Biochemist: The target is a bacterial cysteine-rich domain-containing protein, with this sequence: MKTKTKRVFIPGCSLSSYSPELVGKVIDYLQNKLPGTGAILKCCGKPTKALGQYDEFKKRYAGLQEEIDALGADEIIVACQSCYLTMSASSPDQKVISLWELMPKIGMPEGTVGKAKDSDITFGVHDSCSTRDREDIHAGIRWIIDQLGYNTEEPPHTKENTRCCGFGGMVVPANPDLAQQIMEKRTAEFETDYLVTYCAACRASMIKGGKKAVHILNLIFGDVWTTESDFPGLEGSVASWVNRYKTKKKIQEVLS

The starting nanobody, numbered sequentially along its chain, is: EVQLQESGGGLVQAGGSLRLSCAASGRTFDLAIMGWFRQAPGKEREFVAEIFLATGLTYYADSVKGRFTISRDNAKNTVYLQMNSLKPEDTAVYYCAANSFFSSRYSYWGQGTQVTVSS

Folding the sequences together gives this model.
């Protein structure tokens, strides 16, 4: 029976929609490395804020802040840079840290170091444009992939010089043909067919751009990826809703 | 809190070697990173090297890459800086520093140890 926890993981809507199982594995990992870590399944409200709906954003964020306060949490771990920025600005009494800068500090999950040393894949690394000023995240991501043992390719526009994946802002709903062109232009920078991302929305964009893209959490947790692996495609709207529900149940299971 | 104690400084001829030590005591459970900074007279304090205590990941300033090596002994809560091929421009007070898991800044500092490299 849990009443308080000083530290929480907030997976965000995109990761929760993508994979309940990966969210569960991240929680297990964090509880192993940092005992007492909890989780909250709520969106930070970034899409609502980005649309200029500030009153609705404030209402949504107040619900999230209420859960943070009820747990007594001082420390927030996020996997998404958009959530990092939104929560750092809106929850100034909490310390917010990206999972990607945290992992080099606490170490890899057990049994993962070197697991991919014999893999025949070279992964192209797509850096999210929201991370352009985060050298520590860029370094953390590359450290993780190296620890796993995968080979990597850097595109011409990388790290602080990365290019947009085509998902951001209102481009997808406002001009879907332009969004598709941006996605294809970005994926064309890579020689390899295989991409790794650390944003679920960027994963979706790279797949729409014609590449076999995975989330870095797929590399960390699960079987070793090879050119023979069955790369998953995009989830539909119904599957995304079901995944958010499964993620809520998974969080309740892991924290019970 | 955490106390940091440097040792191993001294006078050495150019081309020589020194090994600095920094022992951490007190509440060391929350330490994630330890490192070395240096300050020459009239100059700003500058980063030298750091090591992530749990993973062994290291970073070096460009001016010392290939010459200096940072290492740790977690059982002793101690980090070391092996300084080889020393140059007169390495002359400075060397400070040990430490950072916690959830801090973006080095929160703990030693008193410093003098390194002097004669030409």
């Amino acid at each position: 029976m849990k009443t308080k926890t000083k530290r929480v993981f907030i997976p965000g809507c995109s990761l929760s929609s993508y994979s309940p199982e990966l969210v569960g594995k991240v929680i297990d990992y964090l509880q192993n490395k940092l005992p007492g870590t909890g989780a909250i399944l709520k969106c930070c409200g970034k899409p609502t804020k980005a649309l200029g709906q500030y009153d609705e954003f404030k209402k949504r964020y107040a619900g999230l802040q209420e859960e943070i306060d009820a747990l007594g949490a001082d420390e927030i771990i996020v996997a998404c840079q958009s959530c990092y920025l939104t929560m750092s600005a809106s929850s100034p009494d909490q310390k917010v840290i990206s999972l990607w800068e945290l992992m080099p500090k606490i170490g890899m999950p057990e049994g993962t170091v070197g697991k991919a040393k014999d893999s025949d894949i070279t992964f192209g690394v797509h850096d999210s444009c929201s991370t352009r000023d985060r050298e520590d995240i860029h370094a953390g991501i590359r450290w993780i992939i190296d620890q796993l043992g995968y080979n990597t390719e850097e595109p011409p526009h990388t790290k602080e010089n990365t290019r947009c994946c085509g998902f951001g802002g209102m481009v997808v709903p406002a001009n879907p043909d332009l969004a598709q062109q941006i996605m294809e232009k970005r994926t064309a920078e890579f020689e390899t067919d295989y991409l790794v991302t650390y944003c679920a929305a960027c994963r979706a964009s790279m797949i729409k751009g014609g590449k076999k893209a995975v989330h870095i959490l797929n590399l960390i947790f699960g079987d070793v990826w090879t050119t023979e692996s069955d790369f998953p495609g995009l989830e539909g709207s119904v599957a995304s809703w079901v995944n958010r529900y499964k993620t809520k149940k998974k969080i309740q299971e892991v924290l019970s | 809190e955490v106390q940091l104690q440097e040792s191993g400084g001294g006078l050495v001829q150019a081309g020589g070697s020194l090994r600095l030590s920094c022992a951490a005591s007190g509440r060391t459970f929350d330490l994630a990173i330890m490192g070395w900074f240096r300050q020459a007279p009239g100059k700003e304090r500058e980063f030298v090297a750091e090591i992530f205590l749990a993973t062994g990941l290291t970073y070096y300033a460009d001016s010392v890459k290939g010459r200096f090596t940072i290492s740790r002994d977690n059982a002793k809560n101690t980090v070391y800086l092996q300084m080889n091929s020393l140059k007169p421009e390495d002359t400075a007070v060397y400070y040990c520093a430490a950072n916690s898991f959830f801090s973006s800044r080095y929160s703990y500092w030693g008193q410093g140890t003098q390194v002097t490299v004669s030409s």

Structural biologist: Every structure and outcome here is a computed prediction, with nothing measured in the lab.

Biochemist: By your best estimate, does F52L with S100A strengthen, weaken or preserve binding?

Structural biologist: Weakens it, by this estimate. In the starting design, our reference, Phe52 in CDR2 rests against the target's Pro104 and Lys105, while Ser100 in CDR3 only grazes Lys105. Both replacements are smaller and may give less support, but the variant has no reliable pose, and neither can be singled out.

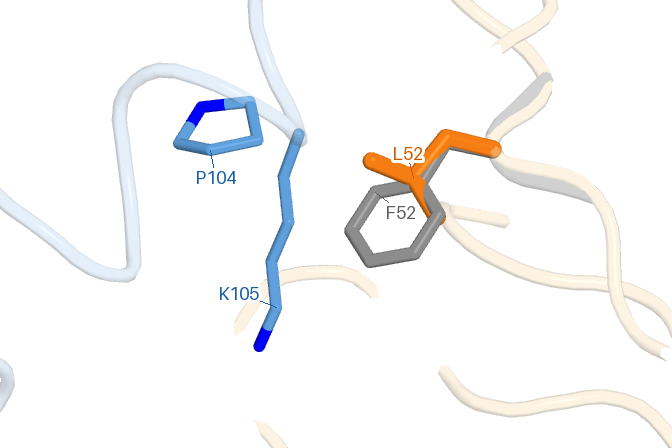
F52L overlaid on the earlier design's pose near Pro104 and Lys105, with the old side chain gray, the new one orange and target residues blue. These views use one predicted model apiece and draw its polar contacts as dashes; a bond that most other predictions lack is treated as absent in the text.

Biochemist: Predict the consequence of A54K for target engagement.

Structural biologist: Probably weaker engagement. Ala54 in CDR2 lies against the target's Ile106. Lysine adds length and a positive charge, but this variant cannot be placed with confidence, so the contacts leave the decline unexplained.

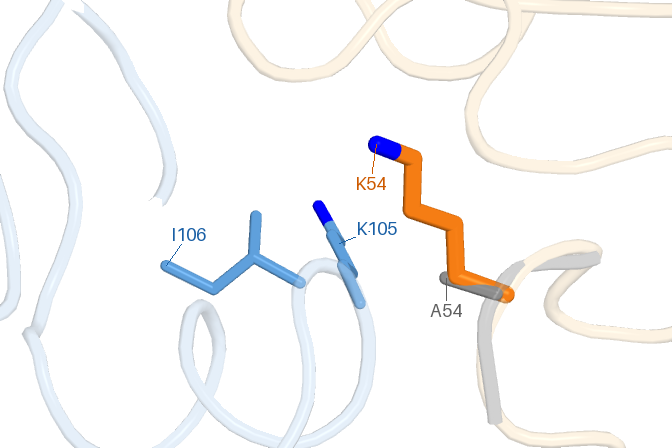
A54K with the target's Lys105 and Ile106.

Biochemist: How would you describe the impact of F101I on binding?

Structural biologist: Strongly positive, most likely, and this design becomes the reference. Phe101 in CDR3 hydrogen-bonds through its backbone to the target's Lys105 and leans on both Lys105 and Ile106. Ile101 keeps the bond and the Ile106 contact while giving up the packing against Lys105. I infer that a compact, branched hydrophobic side chain fits here more comfortably than a ring.

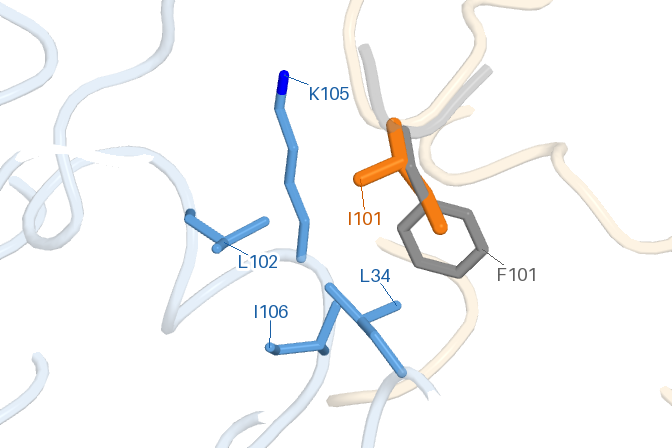
F101I among the target's Leu34, Leu102, Lys105 and Ile106.

Biochemist: Is the F102Y variant going to bind the target worse?

Structural biologist: Yes, much worse, according to the prediction. Phe102 in CDR3 nestles among the target's Arg7, Leu34, Glu75, Ile77 and Ile97, a patch largely formed by strands. With tyrosine, no dependable pose emerges. Its extra hydroxyl may lack room, or a hydrogen-bonding partner, among those aliphatic side chains.

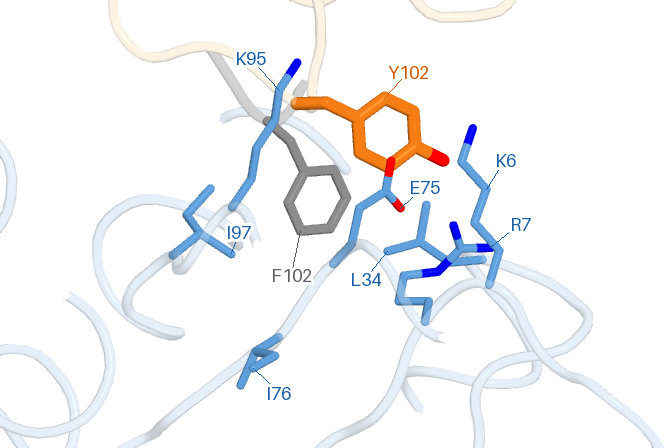
F102Y overlaid on the earlier design's pose, near the target's Arg7, Leu34, Glu75 and Ile97.

Biochemist: Does F102L leave the binder's affinity intact?

Structural biologist: No, predicted affinity drops sharply, and the binder's placement becomes uncertain. Leucine is hydrophobic too, but smaller and not flat. Greasiness alone seems insufficient for the patch that Phe102 fills; the ring's reach and shape probably matter.

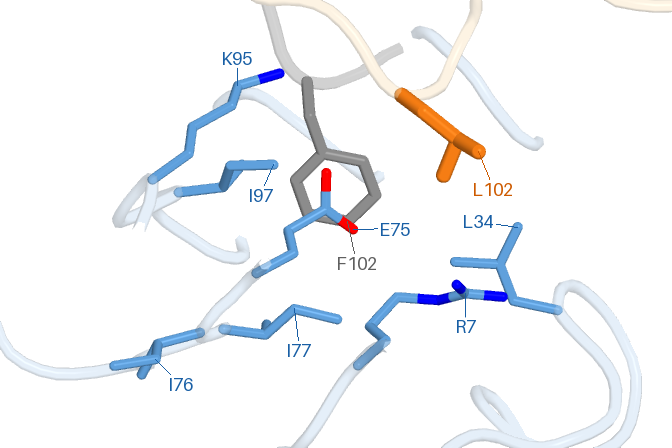
F102L with the target's Arg7, Leu34, Glu75, Ile77 and Ile97.

Biochemist: Does T55F with S103Q improve complementarity at the interface?

Structural biologist: No, modelled binding worsens greatly. Thr55 in CDR2 hydrogen-bonds to the backbone of the target's Pro104 and sits against that proline and Trp143. Ser103 in CDR3 makes a backbone hydrogen bond to the target's Lys105. Either larger replacement could crowd its site, but without a trustworthy pose I cannot say which does.

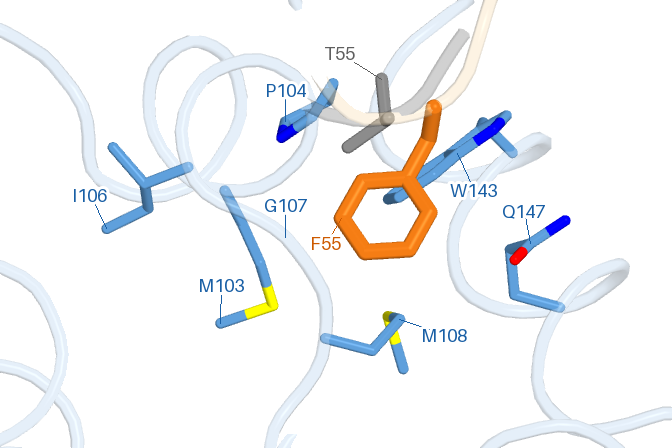
T55F near the target's Pro104, Ile106 and Trp143.

Biochemist: What is your best estimate for I33M: stronger, weaker or preserved binding?

Structural biologist: Much weaker, by this estimate. Ile33 in CDR1 only brushes the target's Lys105 in the reference, yet methionine leaves the complex without a convincing pose. So slight a contact hardly explains that. Perhaps the branched isoleucine helps hold the binder's own loops in shape.

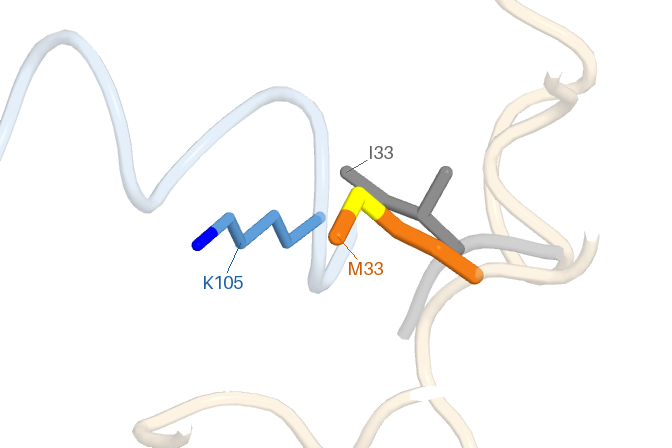
I33M beside the target's Lys105.

Biochemist: What do you predict Y59W does to target engagement?

Structural biologist: Probably far weaker engagement. Tyr59 in CDR2 just reaches the target's Ala139. The larger tryptophan lies against Glu135, Asp136 and Ala139, but the binder's Ala32 loses its contact with the target's Lys105. Added bulk at this acidic edge may shift the binder, so more local contact need not make a better interface.

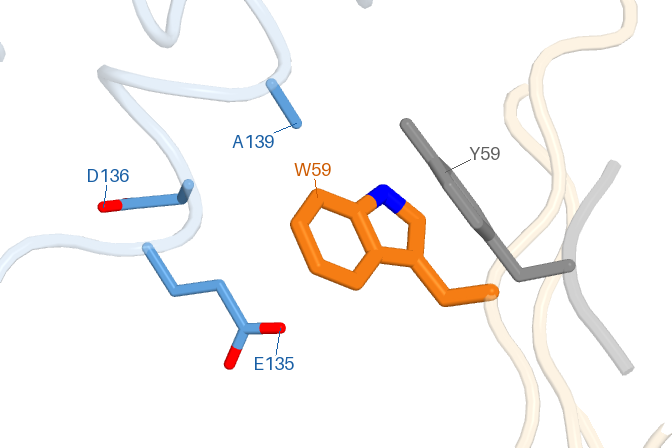
Y59W with the target's Glu135, Asp136 and Ala139.

Biochemist: How would you describe the impact of F52L with I101T?

Structural biologist: Strongly negative, most likely. Leu52 still meets the target's Pro104 and Lys105, as phenylalanine does. Thr101 keeps the backbone bond to Lys105 but loses Ile106, and the binder's Ala54 loses Ile106 as well. Threonine is branched like isoleucine but smaller and more polar, which may suit that hydrophobic residue poorly, though F52L could contribute too.

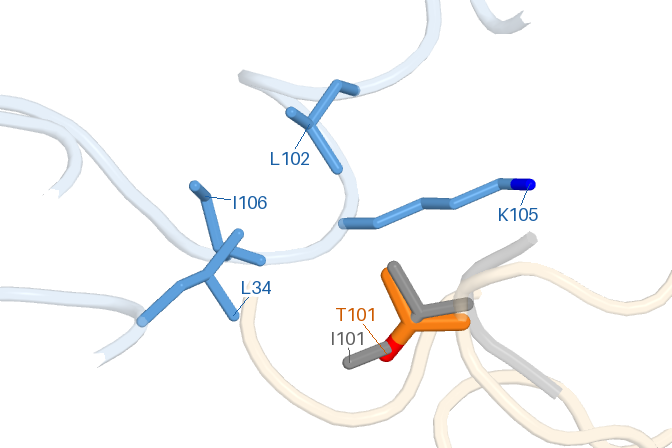
I101T among the target's Leu34, Leu102, Lys105 and Ile106.

Biochemist: Will I101T with F102L bind the target worse?

Structural biologist: Yes, it is expected to bind far worse. Again the backbone bond to the target's Lys105 survives while binder positions 101 and 54 both lose Ile106. Leu102 retains only Glu75 from the patch that phenylalanine covers. The binder's Tyr59 settles against the target's Ala139, and its Ser104 gains a hydrogen bond to the target's Glu101, but these apparently cannot replace the lost hydrophobic packing.

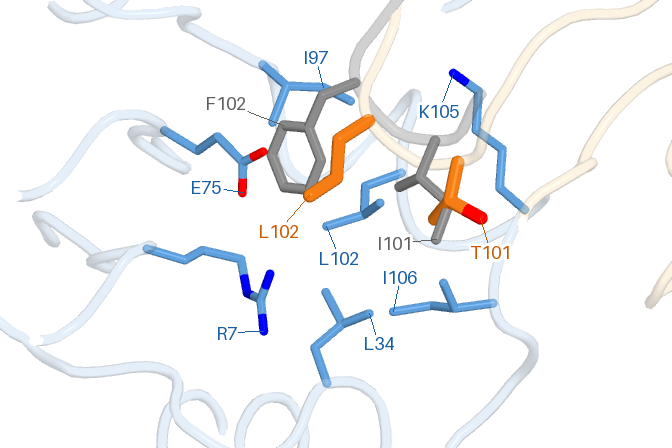
F102L and I101T near the target's Arg7, Leu34, Glu75, Ile97, Lys105 and Ile106.

Biochemist: Does affinity stay intact under A54F with F102H?

Structural biologist: No, computed affinity falls steeply, and no clear pose remains. Phenylalanine puts a large ring where the binder's Ala54 meets the target's Ile106. Histidine offers the Phe102 patch a smaller, more polar ring. That fits the sensitivity already seen at 102, although the effects cannot be separated.

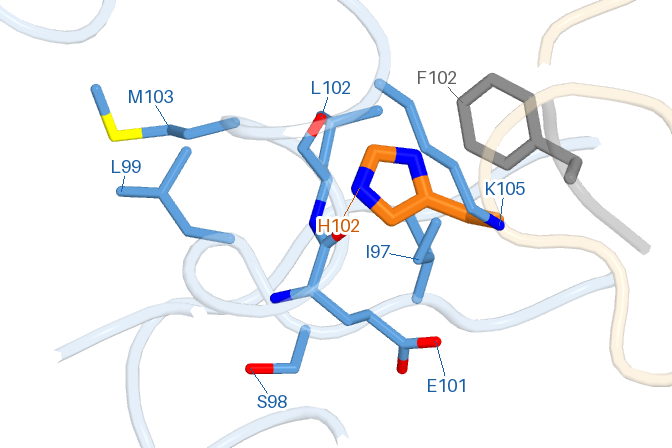
F102H overlaid on the earlier design's pose, with the target's Ile97, Glu101, Leu102 and Lys105.

Biochemist: Is complementarity improved by A32K with F102W?

Structural biologist: No, predicted binding is much worse. Ala32 in CDR1 rests on the target's Lys105, whereas Lys32 merely skims Leu34. Trp102 holds Arg7, Glu75, Ile77 and Ile97 but loses Leu34. The binder's Ile101 now leans on Lys105, having lost both its backbone bond to that residue and its Ile106 contact. The bigger ring, or a positive charge introduced near Lys105, may push CDR3 out of position.

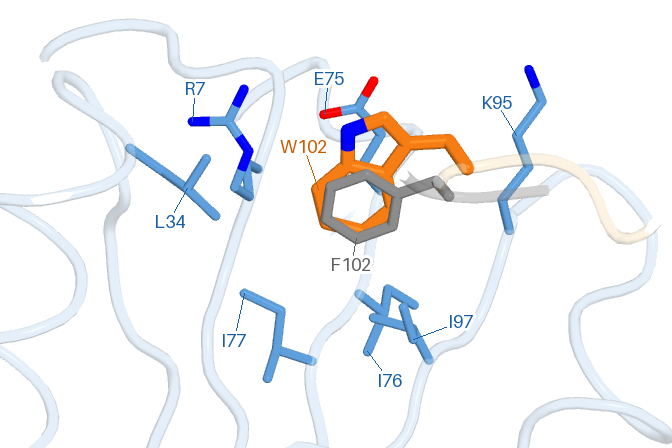
F102W among the target's Arg7, Leu34, Glu75, Ile77 and Ile97.

Biochemist: Would you estimate that A54D strengthens, weakens or preserves binding?

Structural biologist: Weakens it greatly, by this estimate. The binder's Ala54 sits against the target's Ile106, while aspartate gives up that contact and only grazes Lys105. Its short side chain holds a charge close to the backbone and probably offers isoleucine too little nonpolar surface.

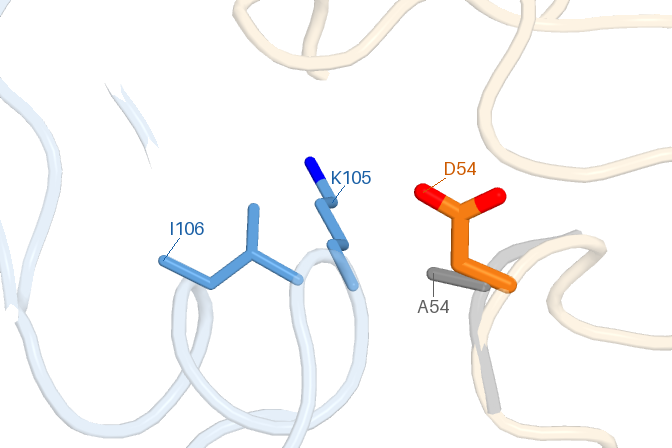
A54D beside the target's Lys105 and Ile106.

Biochemist: Predict the consequence of T55S with S100P for engagement.

Structural biologist: Probably weaker engagement. Ser55 preserves threonine's hydrogen bond to the backbone of the target's Pro104, along with its contacts with Pro104 and Trp143. Pro100 loses serine's faint touch on the target's Lys105. Such small contact changes explain little; the missing methyl at 55 or proline's constraint on CDR3 could be responsible.

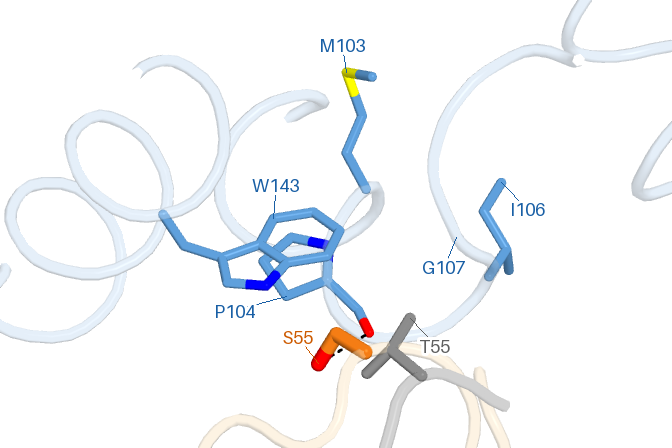
T55S near the target's Pro104, Ile106 and Trp143.

Biochemist: What impact do you expect from A54F with T55F?

Structural biologist: Strongly negative, most likely. Two adjacent rings replace small CDR2 side chains facing the target's Pro104, Ile106 and Trp143, and the binder no longer finds a credible pose. Crowding is plausible. Each substitution has also appeared in another much poorer design, but neither on its own.

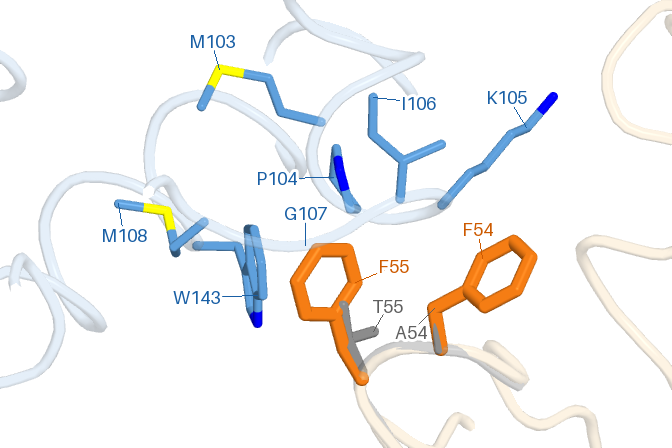
T55F and A54F overlaid on the earlier design's pose, near the target's Pro104, Ile106 and Trp143.

Biochemist: Is the variant with A54K and T55V going to bind worse?

Structural biologist: No, better, by prediction, and it becomes the reference with both substitutions joining F101I. Lys54 keeps alanine's contact with the target's Ile106, presumably through its hydrocarbon stem. Val55 gives up threonine's hydrogen bond but still fits against the target's Pro104 and Trp143, where a similarly shaped nonpolar group may be more at home. A54K alone fares worse in the starting design, so its effect may depend on context, or valine may outweigh it. Neither is tested alone alongside Ile101.

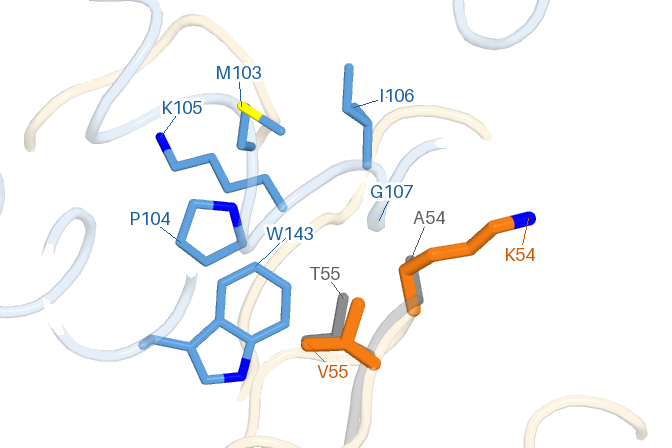
T55V and A54K with the target's Pro104, Lys105, Ile106 and Trp143.

Biochemist: Does K54E with L57M leave affinity intact?

Structural biologist: No, predicted affinity drops. Glu54 still lies against the target's Ile106. In CDR2, Met57 keeps leucine's contact with the target's Trp143 and adds Pro104. No lost contact accounts for the decline, which could reflect the reversed charge or methionine's greater flexibility.

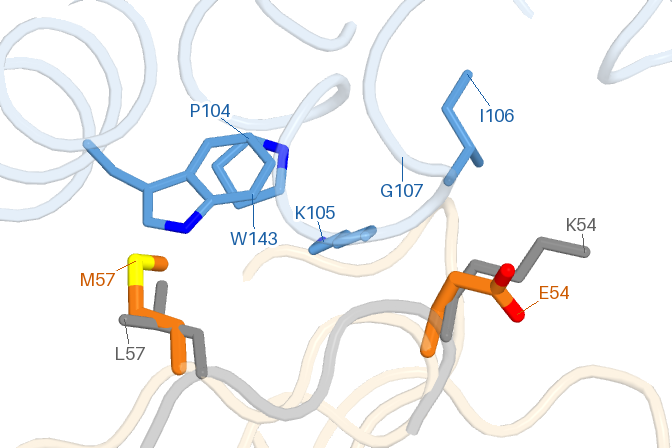
K54E and L57M near the target's Pro104, Ile106 and Trp143.

Biochemist: Which design is best overall?

Structural biologist: The one carrying A54K, T55V and F101I. It is predicted to bind far better than the starting nanobody, though its modelled interface is only moderately confident. Its sequence is: EVQLQESGGGLVQAGGSLRLSCAASGRTFDLAIMGWFRQAPGKEREFVAEIFLKVGLTYYADSVKGRFTISRDNAKNTVYLQMNSLKPEDTAVYYCAANSIFSSRYSYWGQGTQVTVSS

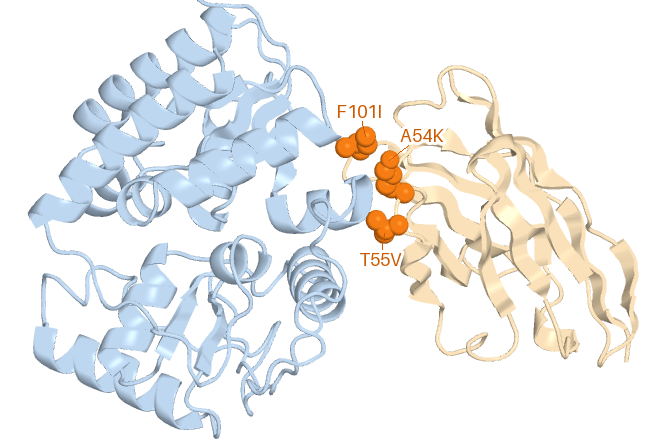
The whole final complex, with the target pale blue, the binder pale orange and the side chains that differ from the start as orange spheres.

Biochemist: What does this target want from a binder?

Structural biologist: The predictions favor two hydrophobic anchors in CDR3: phenylalanine at 102 for the target's Arg7, Leu34, Glu75, Ile77 and Ile97, and isoleucine at 101 against Ile106. Backbone hydrogen bonds from binder positions 101 and 103 hold the target's Lys105, with the binder's small Ala32 alongside.

In CDR2, they favor Phe52 over the target's Pro104 and Lys105, and Lys54 paired with Val55, offering nonpolar surface to Ile106, Pro104 and Trp143. The binder's Leu57 also covers Trp143, and Tyr59 meets Ala139.

They argue against replacing the binder's Phe102, and against methionine at 33, aspartate at 54 or tryptophan at 59. Rings at 54 or 55 and threonine at 101 also look unfavorable, though that evidence comes only from combined substitutions.